# Reading a minibinder's interface with single-stranded DNA-binding protein

The target is single-stranded DNA-binding protein, which coats exposed DNA strands during replication and repair.

Target sequence: MNKIAATGRVVADAELRFTAAGDPIASFRLASDVGFGDKKTTNWFACQIWGKRGEALAPHLTKGQQVTVFGQLTLREWTNKDGVKAISPDIRVDEIELQGGKQSTAPAKDGGSAPFHVTDEMIPF

The starting design is a 94-residue helical minibinder: MSLEEILRELARLVMEIEGPEDLKRKARRIAELNREHARNYPGQEGRFMRVLIKALKKRKGLKKELLEIIFKYVNFYSSERNIREIVEAILKSQ

A model of the two together, with the target as the first chain:
Amino acid sequence: MNKIAATGRVVADAELRFTAAGDPIASFRLASDVGFGDKKTTNWFACQIWGKRGEALAPHLTKGQQVTVFGQLTLREWTNKDGVKAISPDIRVDEIELQGGKQSTAPAKDGGSAPFHVTDEMIPF
Amino acid sequence: MSLEEILRELARLVMEIEGPEDLKRKARRIAELNREHARNYPGQEGRFMRVLIKALKKRKGLKKELLEIIFKYVNFYSSERNIREIVEAILKSQ
């Protein structure tokens, strides 16, 4: 068991993902700086907020949003297409605070009722 | 429609898909239900997705490409990778 606290900025708008059972997960990457001056480095965490909290927060986790996350770190090993092993620093977020004075860019409205149009090209039969 | 009515209709539409042309009509209606659900019941996307996935697992017989089309109509934030992962899990359950 571990606990990590990391402060940084959301790299790109959060994705709302779903498991094979339909459970929601808010997924985003966090850019977190460590050190000062010429020794400064950036850690790129893959963050996940599970369940209803993640579902509610995902629209607010937009590019550039400053956040502080608290959670459990896992160093997940994976193999790229070239066969090279890599490590992803994944955080399962227990608590998150959205910081700064950035106004929420909560969607003002997309009209909310624009129909989706299916073309014959989208249906392979 | 109430949330319960939306979810019931969703399950009904999935179970009644009869073929490619019917899929076009059903997918359009599923997208309409998704929009009504998102507008009137924000924060309940997981319930919608759970019902859709359960119905598709029970329905059986839909090809991978058709499943992917259905999820593209419903997916608010998910990547194509996430859609493929869900579709593969549905196909494995069949």
């Amino acid at each position: 068991m571990n606990k990590i606290a990391a402060t940084g900025r959301v790299v790109a708008d959060a994705e709302l993902r779903f498991t094979a059972a339909g459970d929601p997960i808010a997924s985003f990457r966090l850019a977190s700086d460590v050190g000062f001056g010429d020794k400064k480095t950036t850690n790129w965490f893959a963050c996940q907020i599970w369940g209803k909290r993640g579902e509610a927060l995902a629209p607010h986790l937009t590019k550039g949003q400053q956040v502080t996350v608290f959670g459990q770190l896992t160093l997940r090993e994976w193999t790229n297409k070239d066969g090279v092993k890599a490590i992803s620093p994944d955080i399962r977020v227990d608590e998150i605070e959205l910081q700064g004075g950035k106004q929420s860019t909560a969607p003002a409205k997309d009209g909310g009722s624009a129909p989706f149009h299916v073309t014959d090209e989208m249906i392979p039969f | 429609m109430s949330l319960e009515e939306i979810l019931r209709e969703l399950a009904r539409l999935v179970m009644e898909i009869e073929g490619p042309e019917d899929l076009k009509r059903k997918a359009r209606r599923i997208a309409e239900l998704n929009r009504e659900h998102a507008r009137n019941y924000p924060g309940q996307e997981g319930r919608f997705m759970r019902v859709l996935i359960k119905a598709l697992k029970k329905r059986k017989g839909l090809k991978k490409e058709l499943l992917e089309i259905i999820f593209k109509y419903v997916n608010f934030y998910s990547s194509e990778r996430n859609i493929r992962e869900i579709v593969e899990a549905i196909l494995k359950s069949q």

The site comprises the target's E15 to P24, two strand segments joined by a loop at A20 and A21, plus the helical residues K52 and E55. The binder meets it with helix 3, helix 5 and the loop before helix 5. All structures and outcomes here are computed predictions, and none comes from an experiment.

Each candidate edits the template, the best design so far. Edited positions always belong to the binder.

## 1. K24D+M49V

K24, in helix 2, has no steady target contact, while M49, in helix 3, packs against the target's F18. The pair is predicted to impair binding and is dropped. No reliable pose emerges. Short, branched valine may not reach the ring as methionine does, though K24D could also contribute.

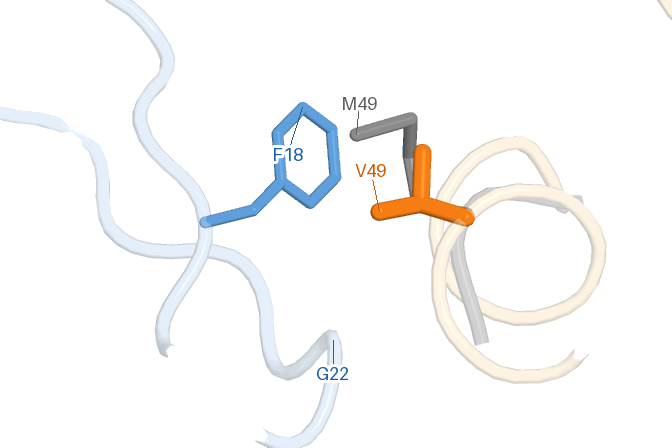
M49V beside the target's F18 and G22, with the old side chain gray, the new one orange and target residues blue. Throughout, dashed lines are the polar contacts of just the one model drawn; a bond that most other predictions lack is treated as absent in the text.

## 2. M49S+R50Y

These helix 3 edits replace the methionine on the target's F18 and an arginine salt-bridged to the target's D23. The candidate ranks lower, so the template stays. Its placement is uncertain, plausibly because serine offers little nonpolar surface and tyrosine has no positive charge.

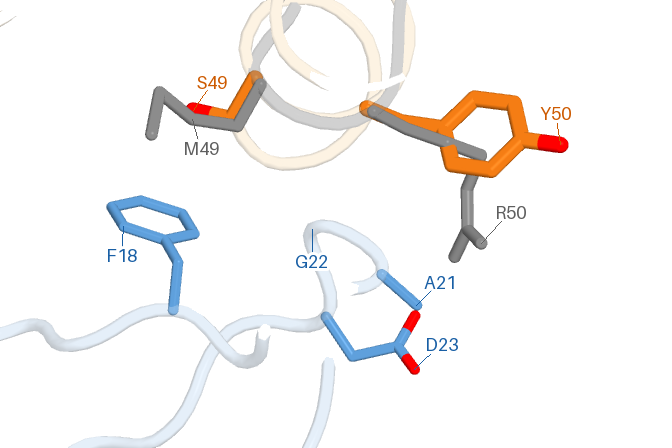
M49S+R50Y with the target's F18, G22 and D23.

## 3. Q44L+M49D

Q44, in helix 3, grazes the target's K52 and E55, and M49 rests on its F18. Predicted binding is weaker, and neither edit is kept. Again no pose is dependable. Charged aspartate is a poor partner for an aromatic face. All three M49 replacements suggest a need for a long nonpolar side chain, but each comes with a second edit.

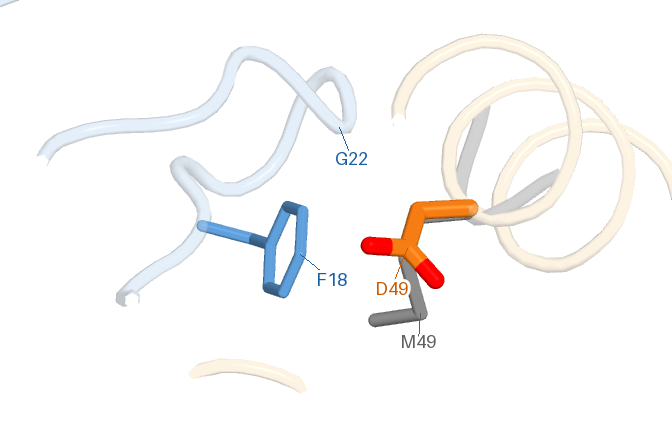
M49D near the target's F18 and G22.

## 4. E21D+N75K

Neither E21 in helix 2 nor N75 in the loop touches the target steadily. The ranking is essentially unchanged, and the template stands. The new residues make no steady contact either, which may explain the indifference, although the pose shifts and the binder's I86 loses its packing on the target's F18.

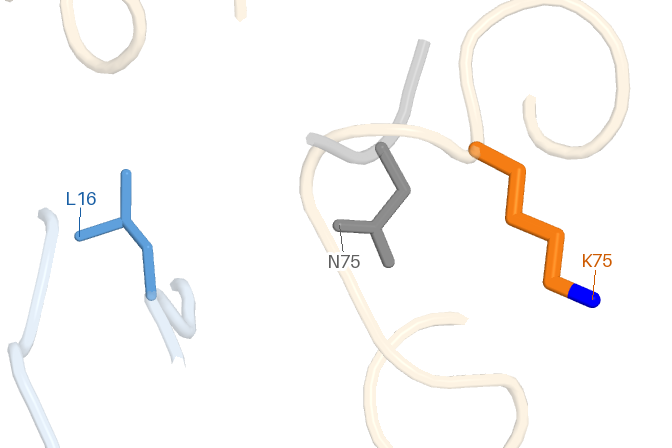
N75K and the target's L16.

## 5. Q44F

This edit alone replaces the glutamine that brushes the target's K52 and E55. It is predicted to improve binding and enters the template. In a shifted pose, F44 hydrogen-bonds through its backbone to E55, while the binder's K57 loses its bond to the target's A20 backbone. Any residue has a backbone, so the ring probably helps indirectly, by changing how helix 3 sits.

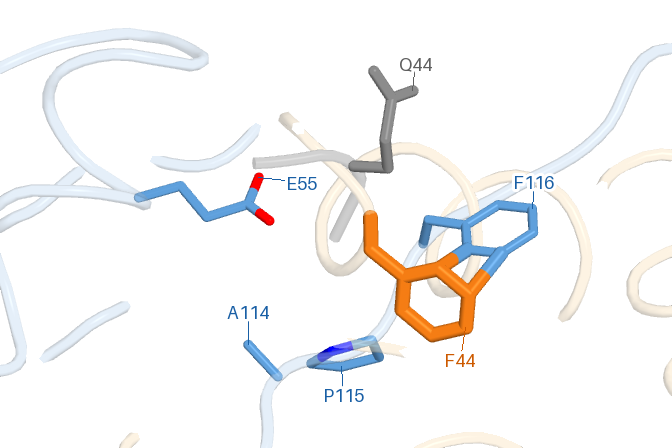
Q44F with the target's E55, P115 and F116.

## 6. A38E+F44V

A38, in helix 2, lacks a steady contact, and F44 makes the backbone bond to the target's E55. This candidate ranks far lower and is set aside. It has no convincing pose. Valine may be too small to seat helix 3 as phenylalanine does, or the added charge at 38 may disturb the binder.

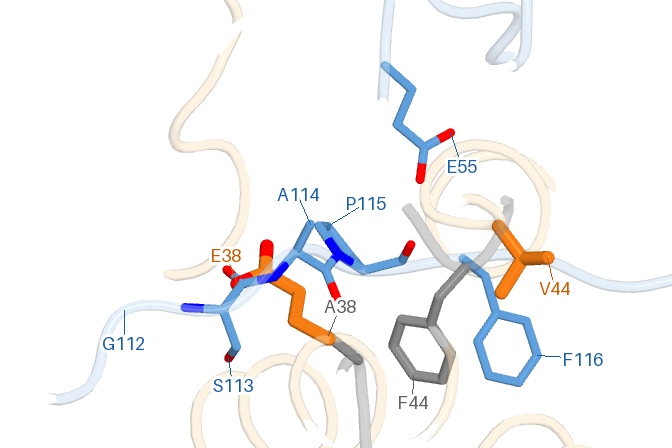
F44V+A38E with the target's E55 and G112 to F116.

## 7. F44H+R47W

Here F44, bonded to the target's E55, changes along with R47, which skims the target's V118 from helix 3. The edits are expected to reduce affinity, and the template is retained. With the pose unresolved, the cause could be histidine's smaller, more polar ring or tryptophan's bulk.

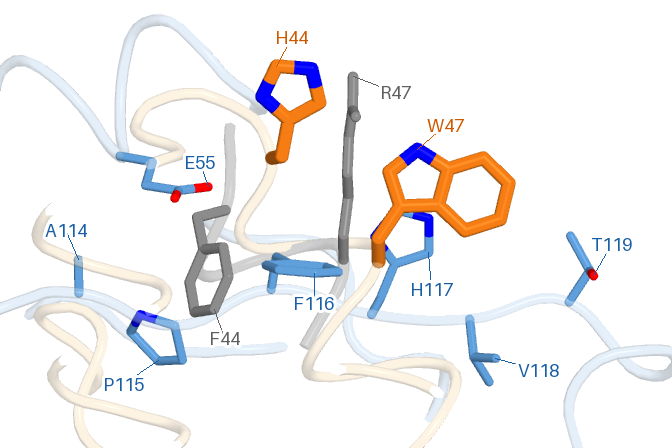
F44H+R47W with the target's E55, F116 and V118.

## 8. I30M+E45Y

I30, in helix 2, makes no steady contact. E45, in helix 3, packs on the target's F18 and E55 and bonds to E55 through its backbone, placing two negative charges close together. Predicted binding is stronger, and both edits carry forward. The pose shifts, and Y45 keeps those contacts without the repulsion. That relief is the likeliest reason, although M30, still without a steady contact, is never tested separately.

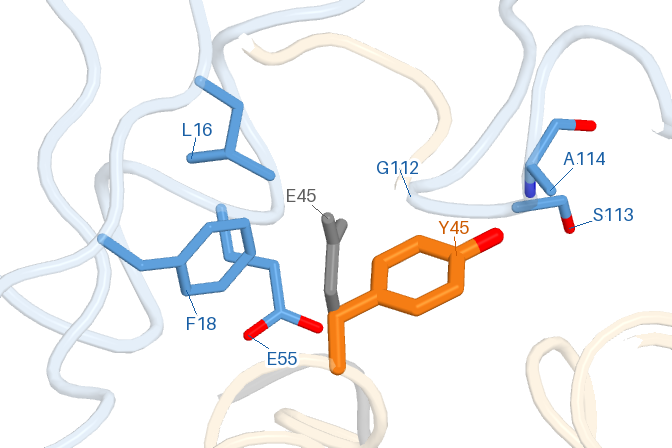
E45Y among the target's L16, F18 and E55.

## 9. Y45R+A89E

Y45 lies against the target's F18 and E55, and A89, in helix 5, against its A20. The result ranks lower and is discarded. R45 retains the E55 packing and backbone bond but loses F18, while E89 still packs on A20. Covering F18 may matter more than offering E55 an opposite charge, though E89 could share the cost.

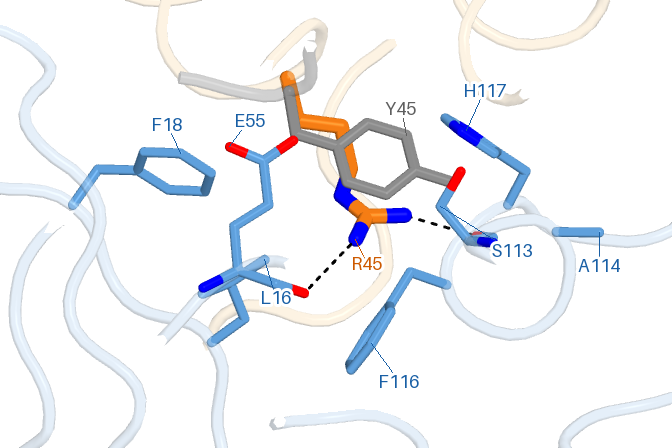
Y45R with the target's L16, F18 and E55.

## 10. R47E+Y77G

R47 now has no steady contact, and Y77, in the loop, packs on the target's L16. Together the edits are expected to enhance affinity, giving a new template. E47 grazes the target's F116 and V118, and G77 its E15 and L16. The pose shifts, and the binder's F76 gains packing on the target's F18. Glycine may free the loop to bring that ring in, but neither edit is isolated.

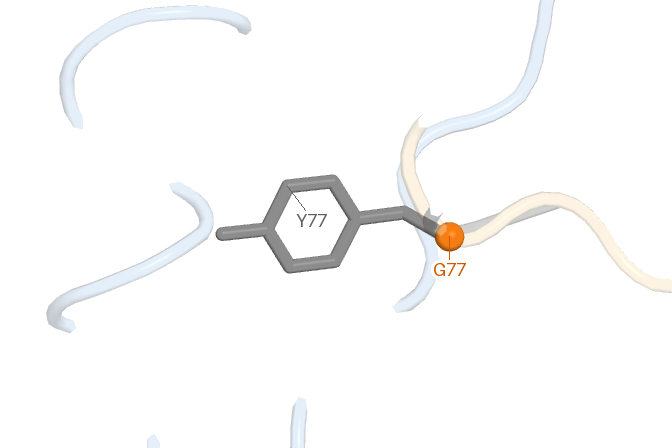
Y77G, with no target residue close enough to be drawn.

## 11. R12K+A89L

R12, in helix 1, has no steady partner, while A89 now only brushes the target's A20. Predicted binding is much weaker, so the template holds. K12 makes no steady contact, yet L89 and the binder's I53 both gain packing on A20. These contacts do not explain the loss.

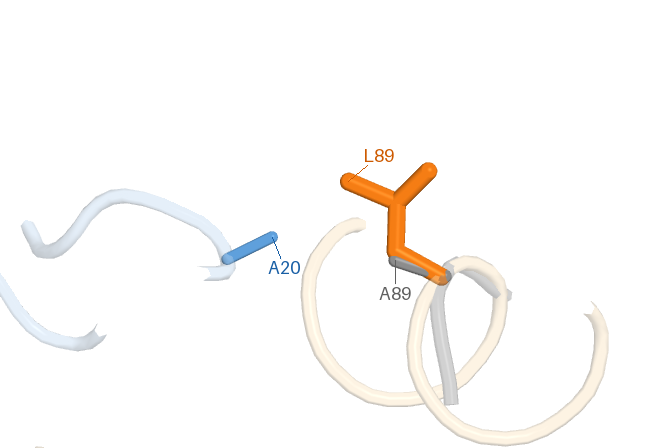
A89L beside the target's A20.

## 12. N82R

N82, in helix 5, packs on the target's R17 and hydrogen-bonds to the backbone of its F18. The edit is predicted to impair binding severely and is not kept. No trustworthy pose remains. Asparagine's short amide suits an exposed strand backbone, whereas arginine probably overshoots it and brings positive charge next to R17.

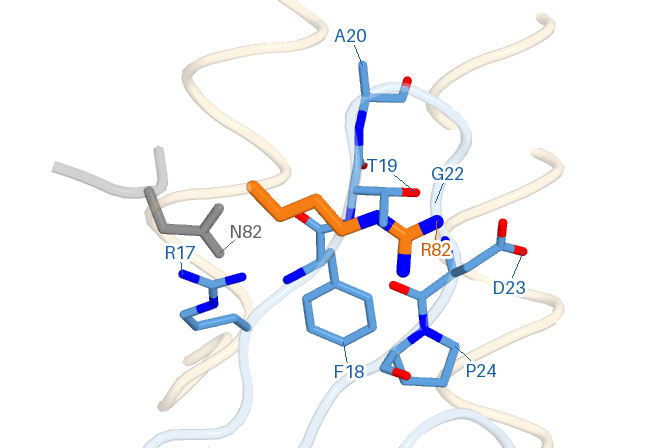
N82R with the target's R17, F18 and T19.

## 13. E4H

E4, in helix 1, packs against F116 and M122 near the target's C-terminus. The candidate ranks about level with the template, which stays. H4 keeps only M122, suggesting that this outlying F116 contact contributes little.

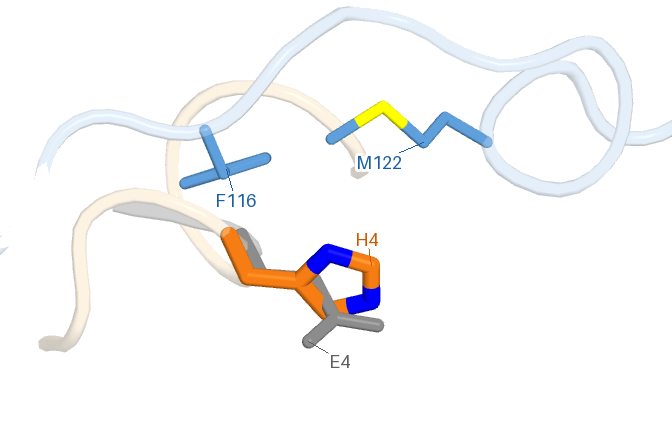
E4H with the target's F116 and M122.

## 14. F76Y+G77E

In the loop, F76 packs on the target's F18, and G77 lightly touches its E15 and L16. A large drop in affinity is expected, and both edits are left behind. Y76 has no steady contact, and E77 grazes only E15. The binder's N75, E47 and R8 gain packing on the target's F18, F116 and P124, respectively, evidently without compensating. The added hydroxyl, reduced loop flexibility or an acid near E15 could each be responsible.

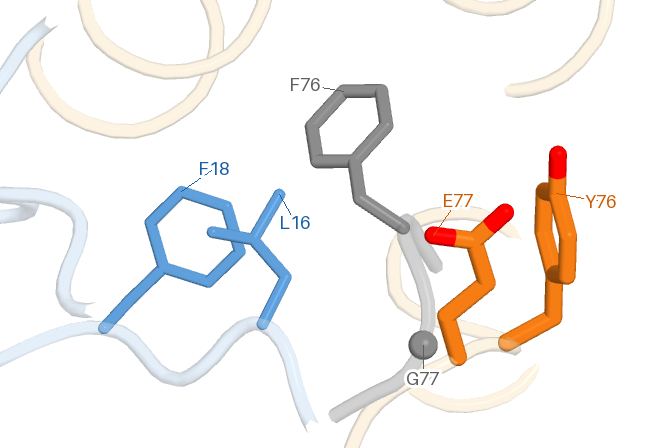
F76Y+G77E with the target's L16 and F18.

## 15. I86K

I86, in helix 5, makes only glancing contact with the target's F18 and T19. The candidate ranks much lower, leaving the template in place. Its pose cannot be determined with confidence. Lysine may put charge where a nonpolar group is needed, either beside F18 or within the binder's own packing.

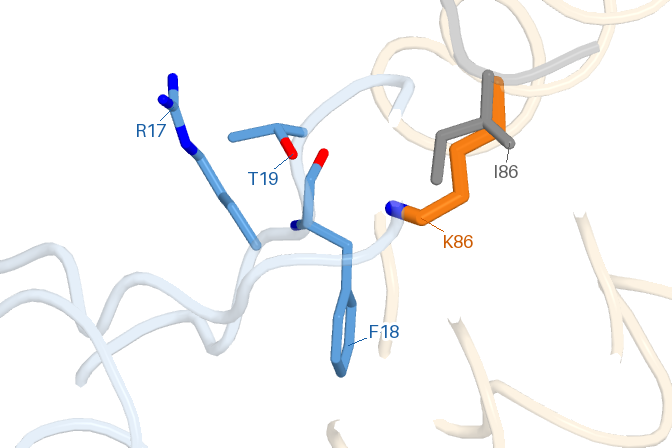
I86K near the target's R17, F18 and T19.

## 16. N34E+R50K

N34, in helix 2, has no steady contact. R50 packs on the target's G22 and forms a salt bridge with its D23. The pair is predicted to improve binding and is adopted. K50 preserves both contacts and adds packing on D23, while E34 has no steady partner. Slimmer lysine may fit more closely, although E34 could help indirectly.

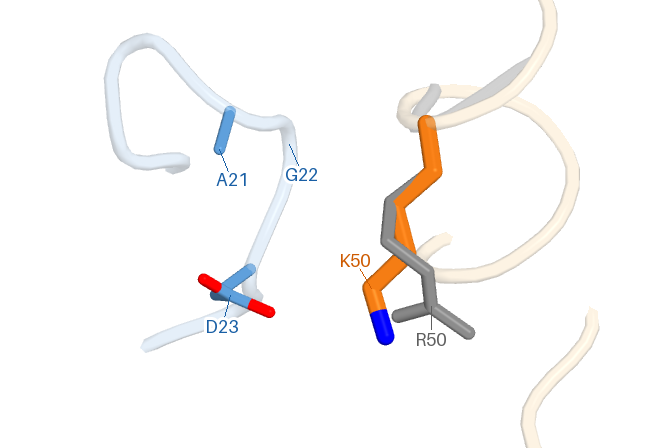
R50K with the target's A21, G22 and D23.

## What this target wants from a binder

Candidate 16 is the best design overall. It carries I30M+N34E+Q44F+E45Y+R47E+R50K+Y77G, ranks far higher than the start and has a confidently predicted interface.

Final sequence: MSLEEILRELARLVMEIEGPEDLKRKARRMAELEREHARNYPGFYGEFMKVLIKALKKRKGLKKELLEIIFKYVNFGSSERNIREIVEAILKSQ

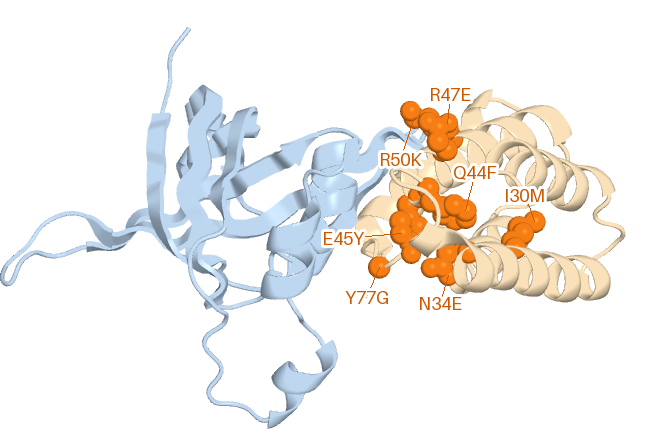
The final complex, with the target pale blue, the binder pale orange and side chains that differ from the start as orange spheres.

The predictions favor surrounding the target's F18 with aromatic or long nonpolar side chains, here the binder's Y45, M49 and F76. Y45 also packs on the target's L16, and I53 on its A20. The backbone of binder residues 44 to 46 hydrogen-bonds to the target's E55, with phenylalanine preferred at 44 and tyrosine over either charge tried at 45.

Polar contacts complete the modelled interface. The binder's S78, S79 and N82 bond to the target's backbone at L16, E15 and F18, respectively, which suits short polar residues. A positive residue at binder position 50 pairs with the target's D23, and the binder's E85 with its R17.

The clearest things to avoid, in these predictions, are arginine at binder position 82 and lysine at 86. Paired edits argue more tentatively against shortening M49, replacing F44 or F76, and enlarging G77 or A89.